# Changing a nanobody against ethylmalonyl-CoA decarboxylase

The target was ethylmalonyl-CoA decarboxylase from Bacillaceae: MVALEYQKADQGYGIILINRPEKRNAISEEMIAMFRRCLKQARKDNIKFLVITSAGEKMFCSGGDLTYLHANLGESEALERLNPMKDVLYEIASFPVPVIGVLNGDALGGGCELATACDIRIAKESAKFGFVQSNLGILPGWGGGVLLYEKVHPTFALQWLMEGKVYDTHLLKDKGWINRIVAEHELEDYDKLLQSYISKNSRQMLLLKKQYIKNRKRNTLYGDMSAEVEQTASIWGSEEHKLAVGKFLARK

The starting nanobody, numbered sequentially like the target, was: QVQLQESGGGLVQAGSSLRLACAATGSTSNIVVMGWYRQAPGKQRGMVAIITDGGSALYADSVKGRFTISRDNAKNTVYLQMNSLKPEDTATYYCHAVDRSGLYIYSGEGSYWGQGTQVTVSS

Computed backbone of the complex, before any changes:
């Protein structure tokens, strides 16, 4: 089974499927390269919009699969491991047509950053979402905190990043992070689920995304995302980070 | 992948000392945090002391000044020196270890528990 898959649907949209449900759909180092290839192919396919979703019922994405984080991982090595996925999230946010996150399940940490990089989020009602990085003594590692400030009221973004809480879909819809809540059975038919976007032509979808990007709150998104990643790399693997992880995992 | 074996528990009088040890075996080169949690009957399991591979330690307020955690990285063993024991210290003491993969939120991977050792402090 391929951990990340891309296909163009007959109705003219692209789908990127994260397919590691046995690993809670965590993003491995190899999957970062696969993401870049999928996005490159999606640009060539003249699609109306792009869907990013995951296999399984429990998780959209649990974050990064950083199995080779050494006990003494230095700042520059942490930066090398974090930057490639930051670049993927920037490419999603800057993609030439709309990107729709179809959130089939929970997203946590880096998974929540990935969901935030999408332009809009359609979420299964039972799903939970958390920018939980503060509970681990770190910042968002892929630039997702900067992306969050772009997508919701800045006071709520600050609150979420400070608290590190896991919220339900109804609260997050009220705060503007989730655009639409759906029942699980509605995820069985994407053509029906996405009909309002499918019925539009490719040129108008491209122009709508271009206008959306032009109205971005900041002119310096890439640089600001890069600065956030540098800040979290400077504290990655710190004694405080290790102690926080120890306490967090002991609570289950 | 990682197995934890506690030792050193027992029944002692108030004011006495005990030393707990927890030896880690298996894929131990990646263990970044080890420590002790305790659970008294009818209570939730709580942190006692934890220590990183770099030597930084945290203690529960109730044990500061009485307990000392130390770690032998070469043996992958953590020790808890428990002095001036009180009846309130009576609990099952569990060893906990986190390896590098435990940096995944909500995965549960890289988090390991021992079977526990009983410490009973009589007045």
């Amino acid at each position: 089974m391929v951990a990340l898959e891309y296909q163009k649907a007959d109705q003219g949209y692209g789908i990127i499927l994260i397919n590691r449900p046995e690993k809670r759909n965590a993003i491995s180092e190899e999957m970062i390269a696969m993401f870049r290839r999928c996005l490159k192919q999606a640009r060539k396919d003249n699609i109306k919009f792009l869907v990013i979703t995951s296999a399984g019922e429990k998780m959209f994405c649990s974050g990064g699969d950083l199995t080779y984080l050494h006990a003494n991982l230095g700042e520059s090595e942490a930066l090398e491991r974090l930057n490639p996925m930051k670049d993927v999230l920037y490419e999603i946010a800057s993609f030439p047509v709309p990107v729709i996150g179809v959130l089939n399940g929970d997203a946590l940490g880096g998974g929540c950053e990935l969901a935030t990089a999408c332009d809009i989020r359609i979420a299964k009602e039972s799903a939970k979402f958390g920018f939980v990085q503060s509970n681990l003594g770190i910042l968002p590692g892929w630039g997702g905190g900067v992306l969050l400030y772009e997508k919701v009221h800045p006071t709520f973004a600050l609150q979420w990043l400070m608290e590190g809480k896991v919220y339900d879909t109804h609260l997050l819809k009220d705060k503007g992070w989730i655009n639409r809540i759906v029942a699980e059975h509605e995820l069985e038919d994407y053509d029906k689920l996405l009909q309002s976007y499918i019925s539009k032509n490719s040129r108008q979808m491209l122009l709508l995304k271009k206008q959306y990007i032009k109205n971005r709150k900041r002119n310096t998104l890439y640089g600001d995302m890069s600065a956030e990643v540098e800040q979290t790399a400077s504290i990655w693997g710190s004694e405080e980070h290790k102690l926080a992880v120890g306490k967090f995992l002991a609570r289950k | 992948q990682v197995q934890l074996q506690e030792s050193g528990g027992g029944l002692v009088q108030a004011g006495s000392s005990l030393r707990l040890a927890c030896a880690a075996t298996g894929s131990t080169s990646n263990i970044v945090v080890m420590g002790w949690y305790r659970q008294a009957p009818g209570k939730q399991r709580g942190m006692v002391a934890i220590i990183t591979d770099g030597g930084s330690a945290l203690y529960a307020d109730s044990v500061k000044g009485r307990f000392t955690i130390s770690r032998d990285n070469a043996k992958n063993t953590v020790y808890l020196q428990m002095n001036s024991l009180k009846p309130e210290d009576t609990a099952t003491y569990y060893c906990h270890a986190v390896d590098r993969s435990g940096l995944y939120i909500y995965s549960g991977e890289g988090s390991y528990w021992g079977q526990g050792t009983q410490v009973t402090v009589s007045s």

Every structure and every shift in binding described here was predicted by computation, and none was measured.

## Valine 32 to isoleucine, tyrosine 106 to leucine, serine 107 to tryptophan

With these changes, the complex was predicted to be more stable. In the binder's CDR3, Ser107 had lacked a steady partner, whereas tryptophan lay against the target's Lys23, Arg24, Ala26 and Ser62. Binder position 106 traded the target's Leu108 for Leu136, and CDR1 position 32 stayed on the target's Lys242. The broad indole plausibly buried more surface, though its contribution was not isolated. This candidate became the running best.

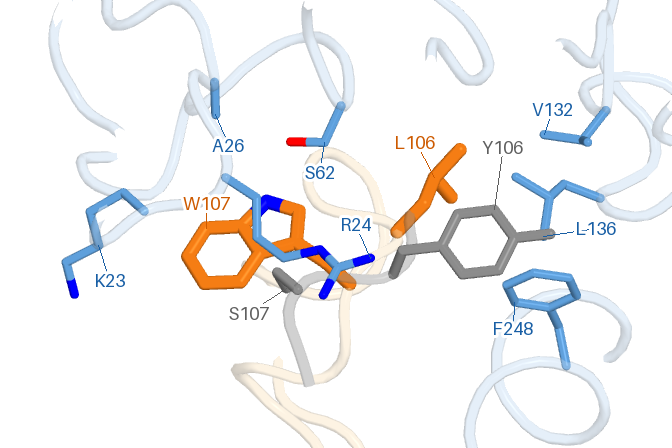
Tyrosine 106 to leucine and serine 107 to tryptophan near the target's Arg24, Ser62 and Leu136, with old side chains gray, new ones orange and target residues blue. Only one of the repeated predictions is pictured each time, with dashes for its possible hydrogen bonds; a bond that most other predictions lack is treated as absent in the text.

## Isoleucine 32 to valine, tyrosine 104 to phenylalanine, glycine 108 to glutamate

The bottom line for this candidate was poorer predicted binding. Without its hydroxyl, binder position 104 lost a hydrogen bond to the target's Trp236, and it exchanged Leu69 for Arg81 as a neighbour. The binder's Glu108 gained a salt bridge to the target's Arg24, while position 32 kept its contact. The lost hydrogen bond may have outweighed the new charge pair.

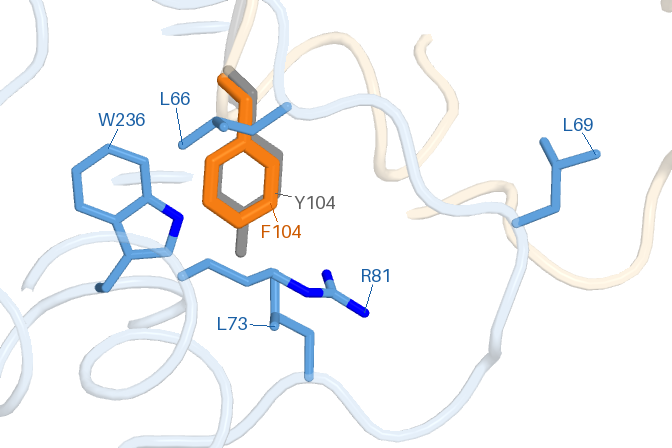
Tyrosine 104 to phenylalanine beside the target's Leu66, Arg81 and Trp236.

## Isoleucine 105 to leucine

The predicted effect, judged against the running best, was about neutral. Both isomers rested on the target's Asp65 and Thr67, suggesting that branching mattered little here. The binder kept isoleucine.

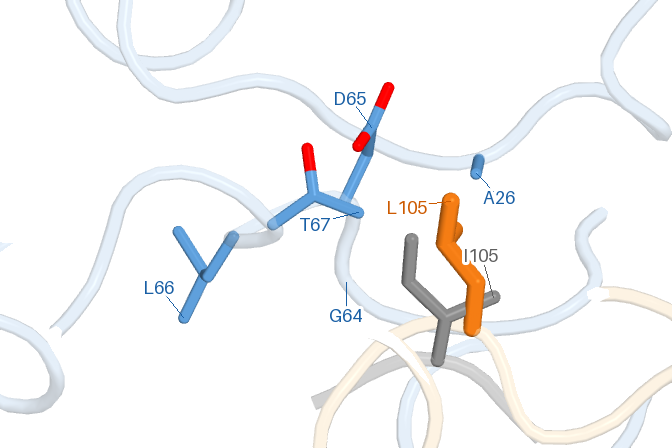
Isoleucine 105 to leucine beside the target's Asp65 and Thr67.

## Isoleucine 50 to valine, leucine 103 to tyrosine, glycine 108 to leucine

Together, these changes greatly worsened modelled binding. The binder's Ile50, in CDR2, had touched the target's Leu243, Leu103 had met His241, and Gly108 had grazed Leu249. The candidate could not be placed reliably, so contacts offered no explanation.

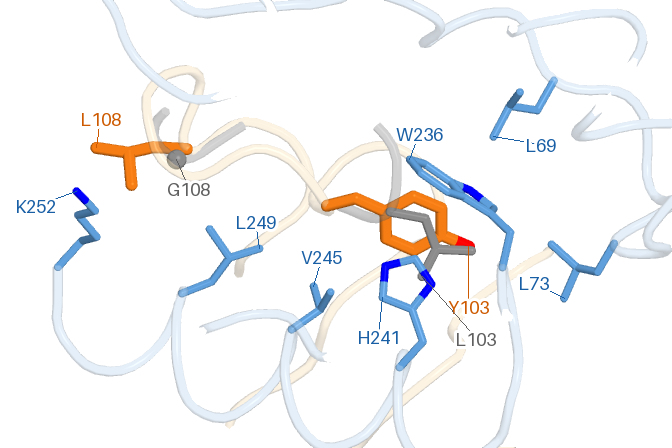
Leucine 103 to tyrosine and glycine 108 to leucine, laid onto the earlier pose near the target's His241 and Leu249.

## Leucine 103 to valine

Relative to the running best, predicted binding deteriorated. The shorter side chain left the target's His241 for Ala71. Despite some new packing elsewhere, the binder lost Tyr104's hydrogen bond to the target's Trp236 and Glu109's salt bridge to Lys23. Leucine's reach probably helped hold CDR3 in position.

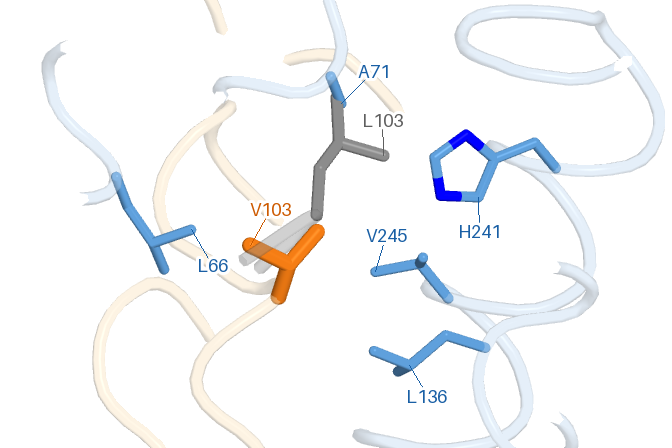
Leucine 103 to valine, with the target's Ala71 and His241.

## Glycine 102 to valine

Once the binder acquired this valine, the complex was expected to be less stable. Glycine had skimmed the target's Val245 and Leu249; valine lay just as loosely by Leu66 and Ala71. The binder's Arg100 gained a backbone hydrogen bond to the target's Ala71, but the polar links to Trp236 and Lys23 again disappeared. The loop may have needed glycine's small size or backbone freedom.

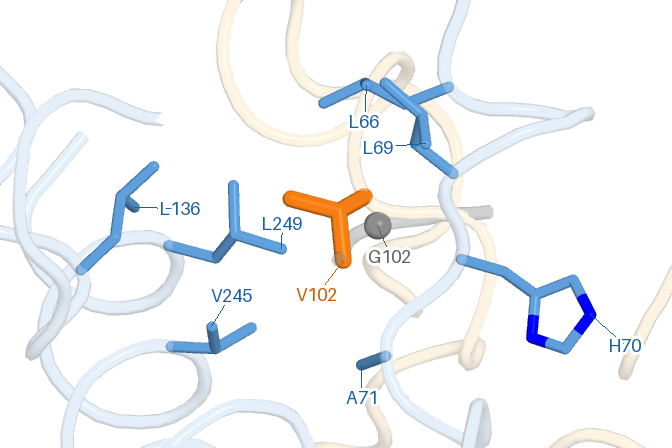
Glycine 102 to valine among the target's Leu66, Ala71, Val245 and Leu249.

## Glycine 54 to valine, glycine 108 to histidine, glutamate 109 to glycine

The net result was improved predicted binding. In the binder's CDR2, Val54 pressed against the target's Glu239, which glycine had only brushed. Position 109 surrendered its salt bridge to the target's Lys23, but the binder's His108 now leaned on that lysine. The binder's Tyr104 also gained a backbone hydrogen bond with the target's Leu66, and Trp107 reached Phe248. Closer packing apparently repaid the lost charge pair, though no single change could be credited. All three were carried forward.

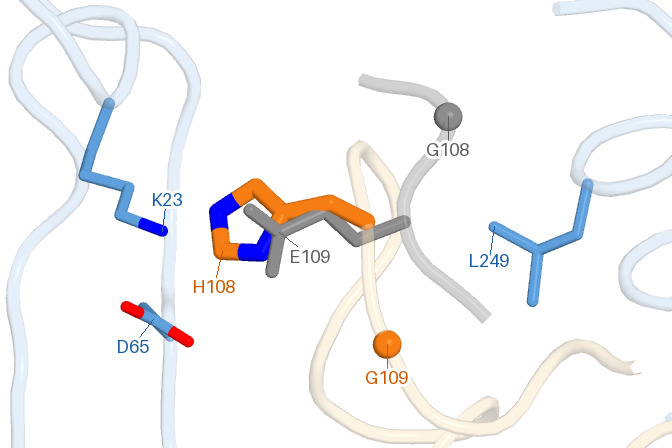
Glycine 108 to histidine and glutamate 109 to glycine near the target's Lys23, Asp65 and Leu249.

## Isoleucine 105 to serine

Against the running best, the computed effect on binding was an improvement. Isoleucine had set a hydrocarbon against the target's Asp65 and Thr67; serine hydrogen-bonded to Asp65. The binder's Ser101 took up contact with Thr67, and its Leu103 gained a backbone hydrogen bond to the target's Trp236. A hydroxyl likely suited the carboxylate better than either isoleucine or leucine had. This candidate became the running best.

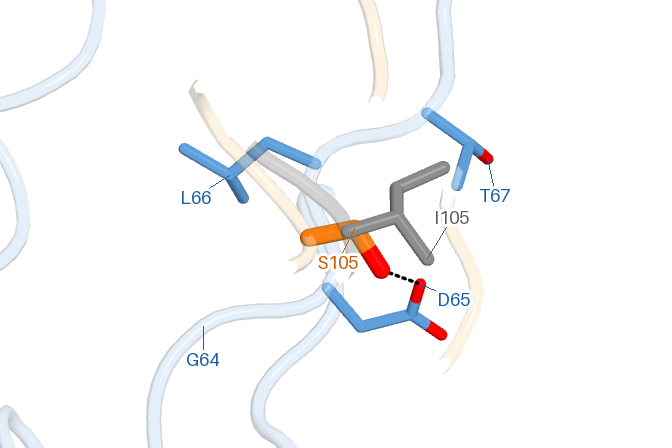
Isoleucine 105 to serine beside the target's Asp65 and Thr67.

## Tyrosine 104 to aspartate

This change sharply weakened predicted binding. The binder's tyrosine had nestled among the target's Leu66, Glu77, Ala78, Arg81 and Trp236, by now hydrogen-bonding to the backbone of Ala78. Aspartate kept the Leu66 contacts and formed a salt bridge with Arg81, but lost the rest. The binder's Arg100 also let go of the target's His70 and Glu77. One charge pair seemed a poor substitute for a ring that filled the site.

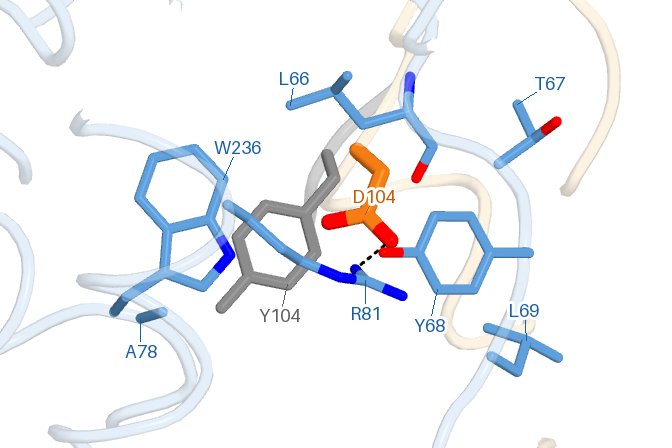
Tyrosine 104 to aspartate among the target's Leu66, Ala78, Arg81 and Trp236.

## Valine 33 to glutamate, aspartate 99 to isoleucine, leucine 106 to tryptophan

Compared with the running best, modelled binding deteriorated severely. The binder's Val33 had sat loosely by the target's Lys242, Leu243 and Gly246, Asp99 on Leu69, and Leu106 against Leu136, Val245 and Phe248. Tryptophan might have crowded that hydrophobic patch, but without a dependable pose the cause stayed open.

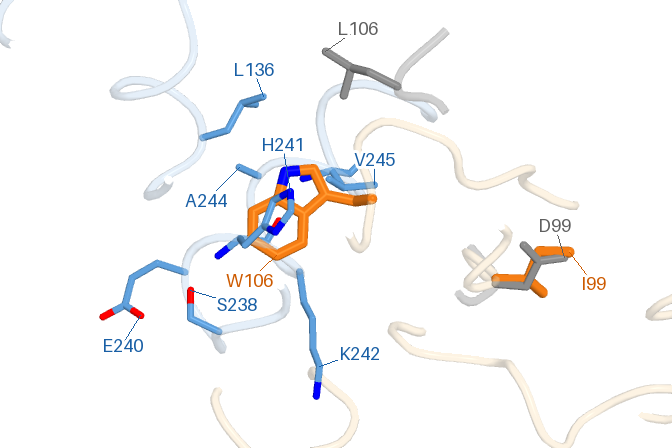
Leucine 106 to tryptophan and aspartate 99 to isoleucine, laid onto the earlier pose with the target's Leu136, His241 and Val245.

## Aspartate 53 to isoleucine, aspartate 99 to serine, tyrosine 104 to lysine

With this set in place, the complex was predicted to be far less stable. The binder gave up Asp53, which had paired with the target's Lys242 despite nearby Glu239, along with Asp99 on Leu69 and the ring at 104. A lysine there might have been repelled by the target's Arg81, though no trustworthy pose emerged to show it.

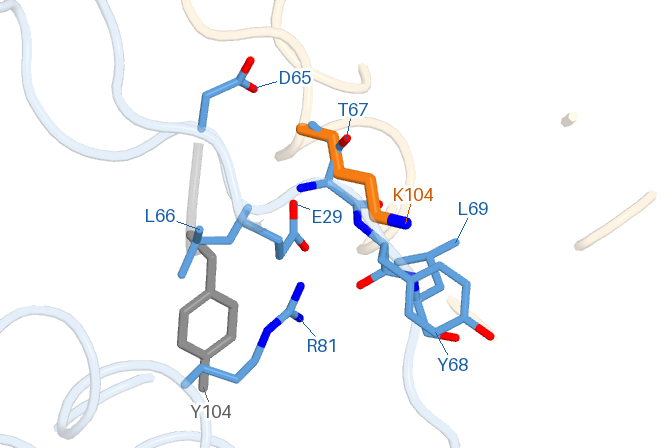
Tyrosine 104 to lysine, laid onto the earlier pose near the target's Leu66, Leu69 and Arg81.

## Valine 54 to glycine, arginine 100 to alanine, leucine 103 to alanine

The upshot was much poorer predicted binding. The binder's Arg100 had formed a salt bridge to the target's Glu77 and a hydrogen bond to His70's backbone, while Leu103 had engaged Trp236, Gly237, His241 and Lys242. The alanines settled instead around the target's Ala71 and Asn72, and the binder's Gly54 hardly reached Glu239. Shortening three side chains presumably removed too much support.

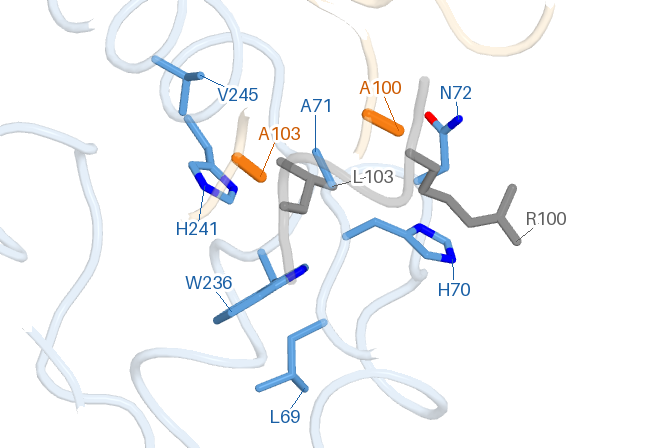
Arginine 100 and leucine 103 to alanine near the target's His70, Ala71 and His241.

## Tyrosine 104 to glycine, tryptophan 107 to leucine, glycine 109 to aspartate

The predicted effect, set against the running best, was a large reduction in binding. The binder's Gly104 all but vacated the tyrosine's site, and Leu107 kept the target's Arg24 while losing Ser62 and Phe248. Asp109, like glycine, only skirted the target's Leu249. Losing both aromatic rings was the likely cost, though their shares could not be separated.

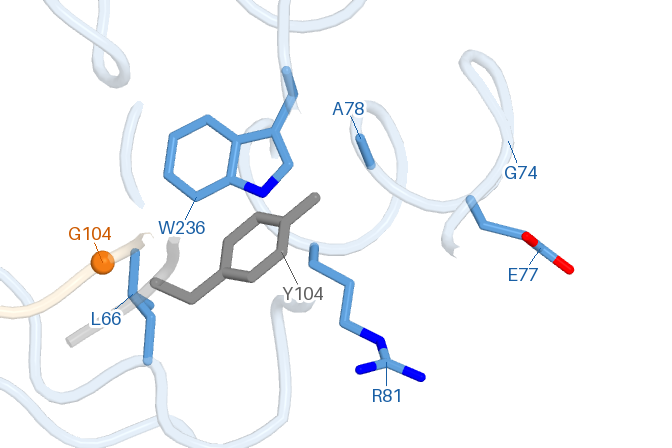
Tyrosine 104 to glycine among the target's Leu66, Ala78, Arg81 and Trp236.

## Glycine 102 to leucine

This change greatly worsened expected binding. Glycine had sat lightly against the target's Val245 and Leu249, and with leucine the binder found no convincing placement. Taken with the valine result, this suggested that the loop tolerated little bulk here.

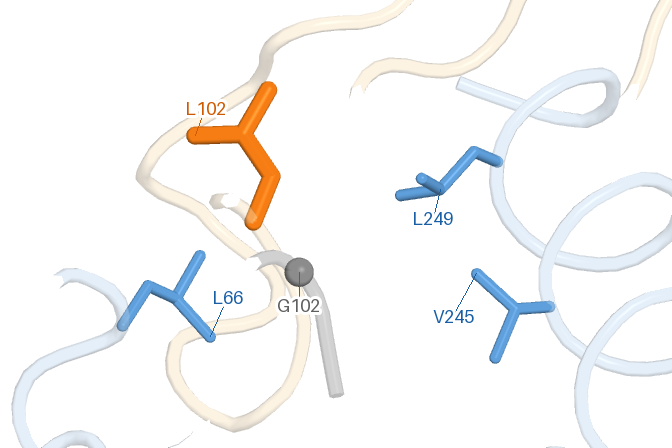
Glycine 102 to leucine near the target's Leu66, Val245 and Leu249.

## What the predictions favored

The overall best was the candidate that introduced Ser105, also carrying Ile32, Val54, Leu106, Trp107, His108 and Gly109. It had a confidently modelled interface and far better predicted binding than the start.

Its sequence was: QVQLQESGGGLVQAGSSLRLACAATGSTSNIIVMGWYRQAPGKQRGMVAIITDVGSALYADSVKGRFTISRDNAKNTVYLQMNSLKPEDTATYYCHAVDRSGLYSLWHGGSYWGQGTQVTVSS

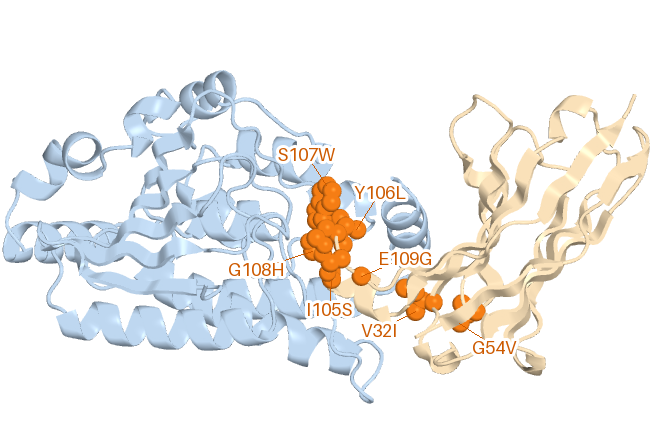
The final complex, with the target pale blue, the binder pale orange and side chains differing from the start as orange spheres.

The predictions favored a CDR3 with glycine at 102, leucine's reach at 103, tyrosine at 104 between the target's Leu66, Arg81 and Trp236, and a small hydrogen-bonding side chain at 105 facing Asp65. Less firmly, since they were changed only in groups, they favored the binder's Arg100 opposite the target's Glu77, Leu106 on the patch around Leu136, Trp107 across Arg24, Ser62 and Phe248, and His108 beside Lys23.

Outside CDR3, the binder's Thr52 and Ser56 hydrogen-bonded to the target's Glu239 and Asp53 paired with Lys242, while Ile50 and Leu58 covered Leu243. None of these was tested alone.

The changes to avoid, on these predictions, were added bulk at binder position 102, a shorter side chain at 103, and trading Tyr104's ring and hydroxyl for a charge.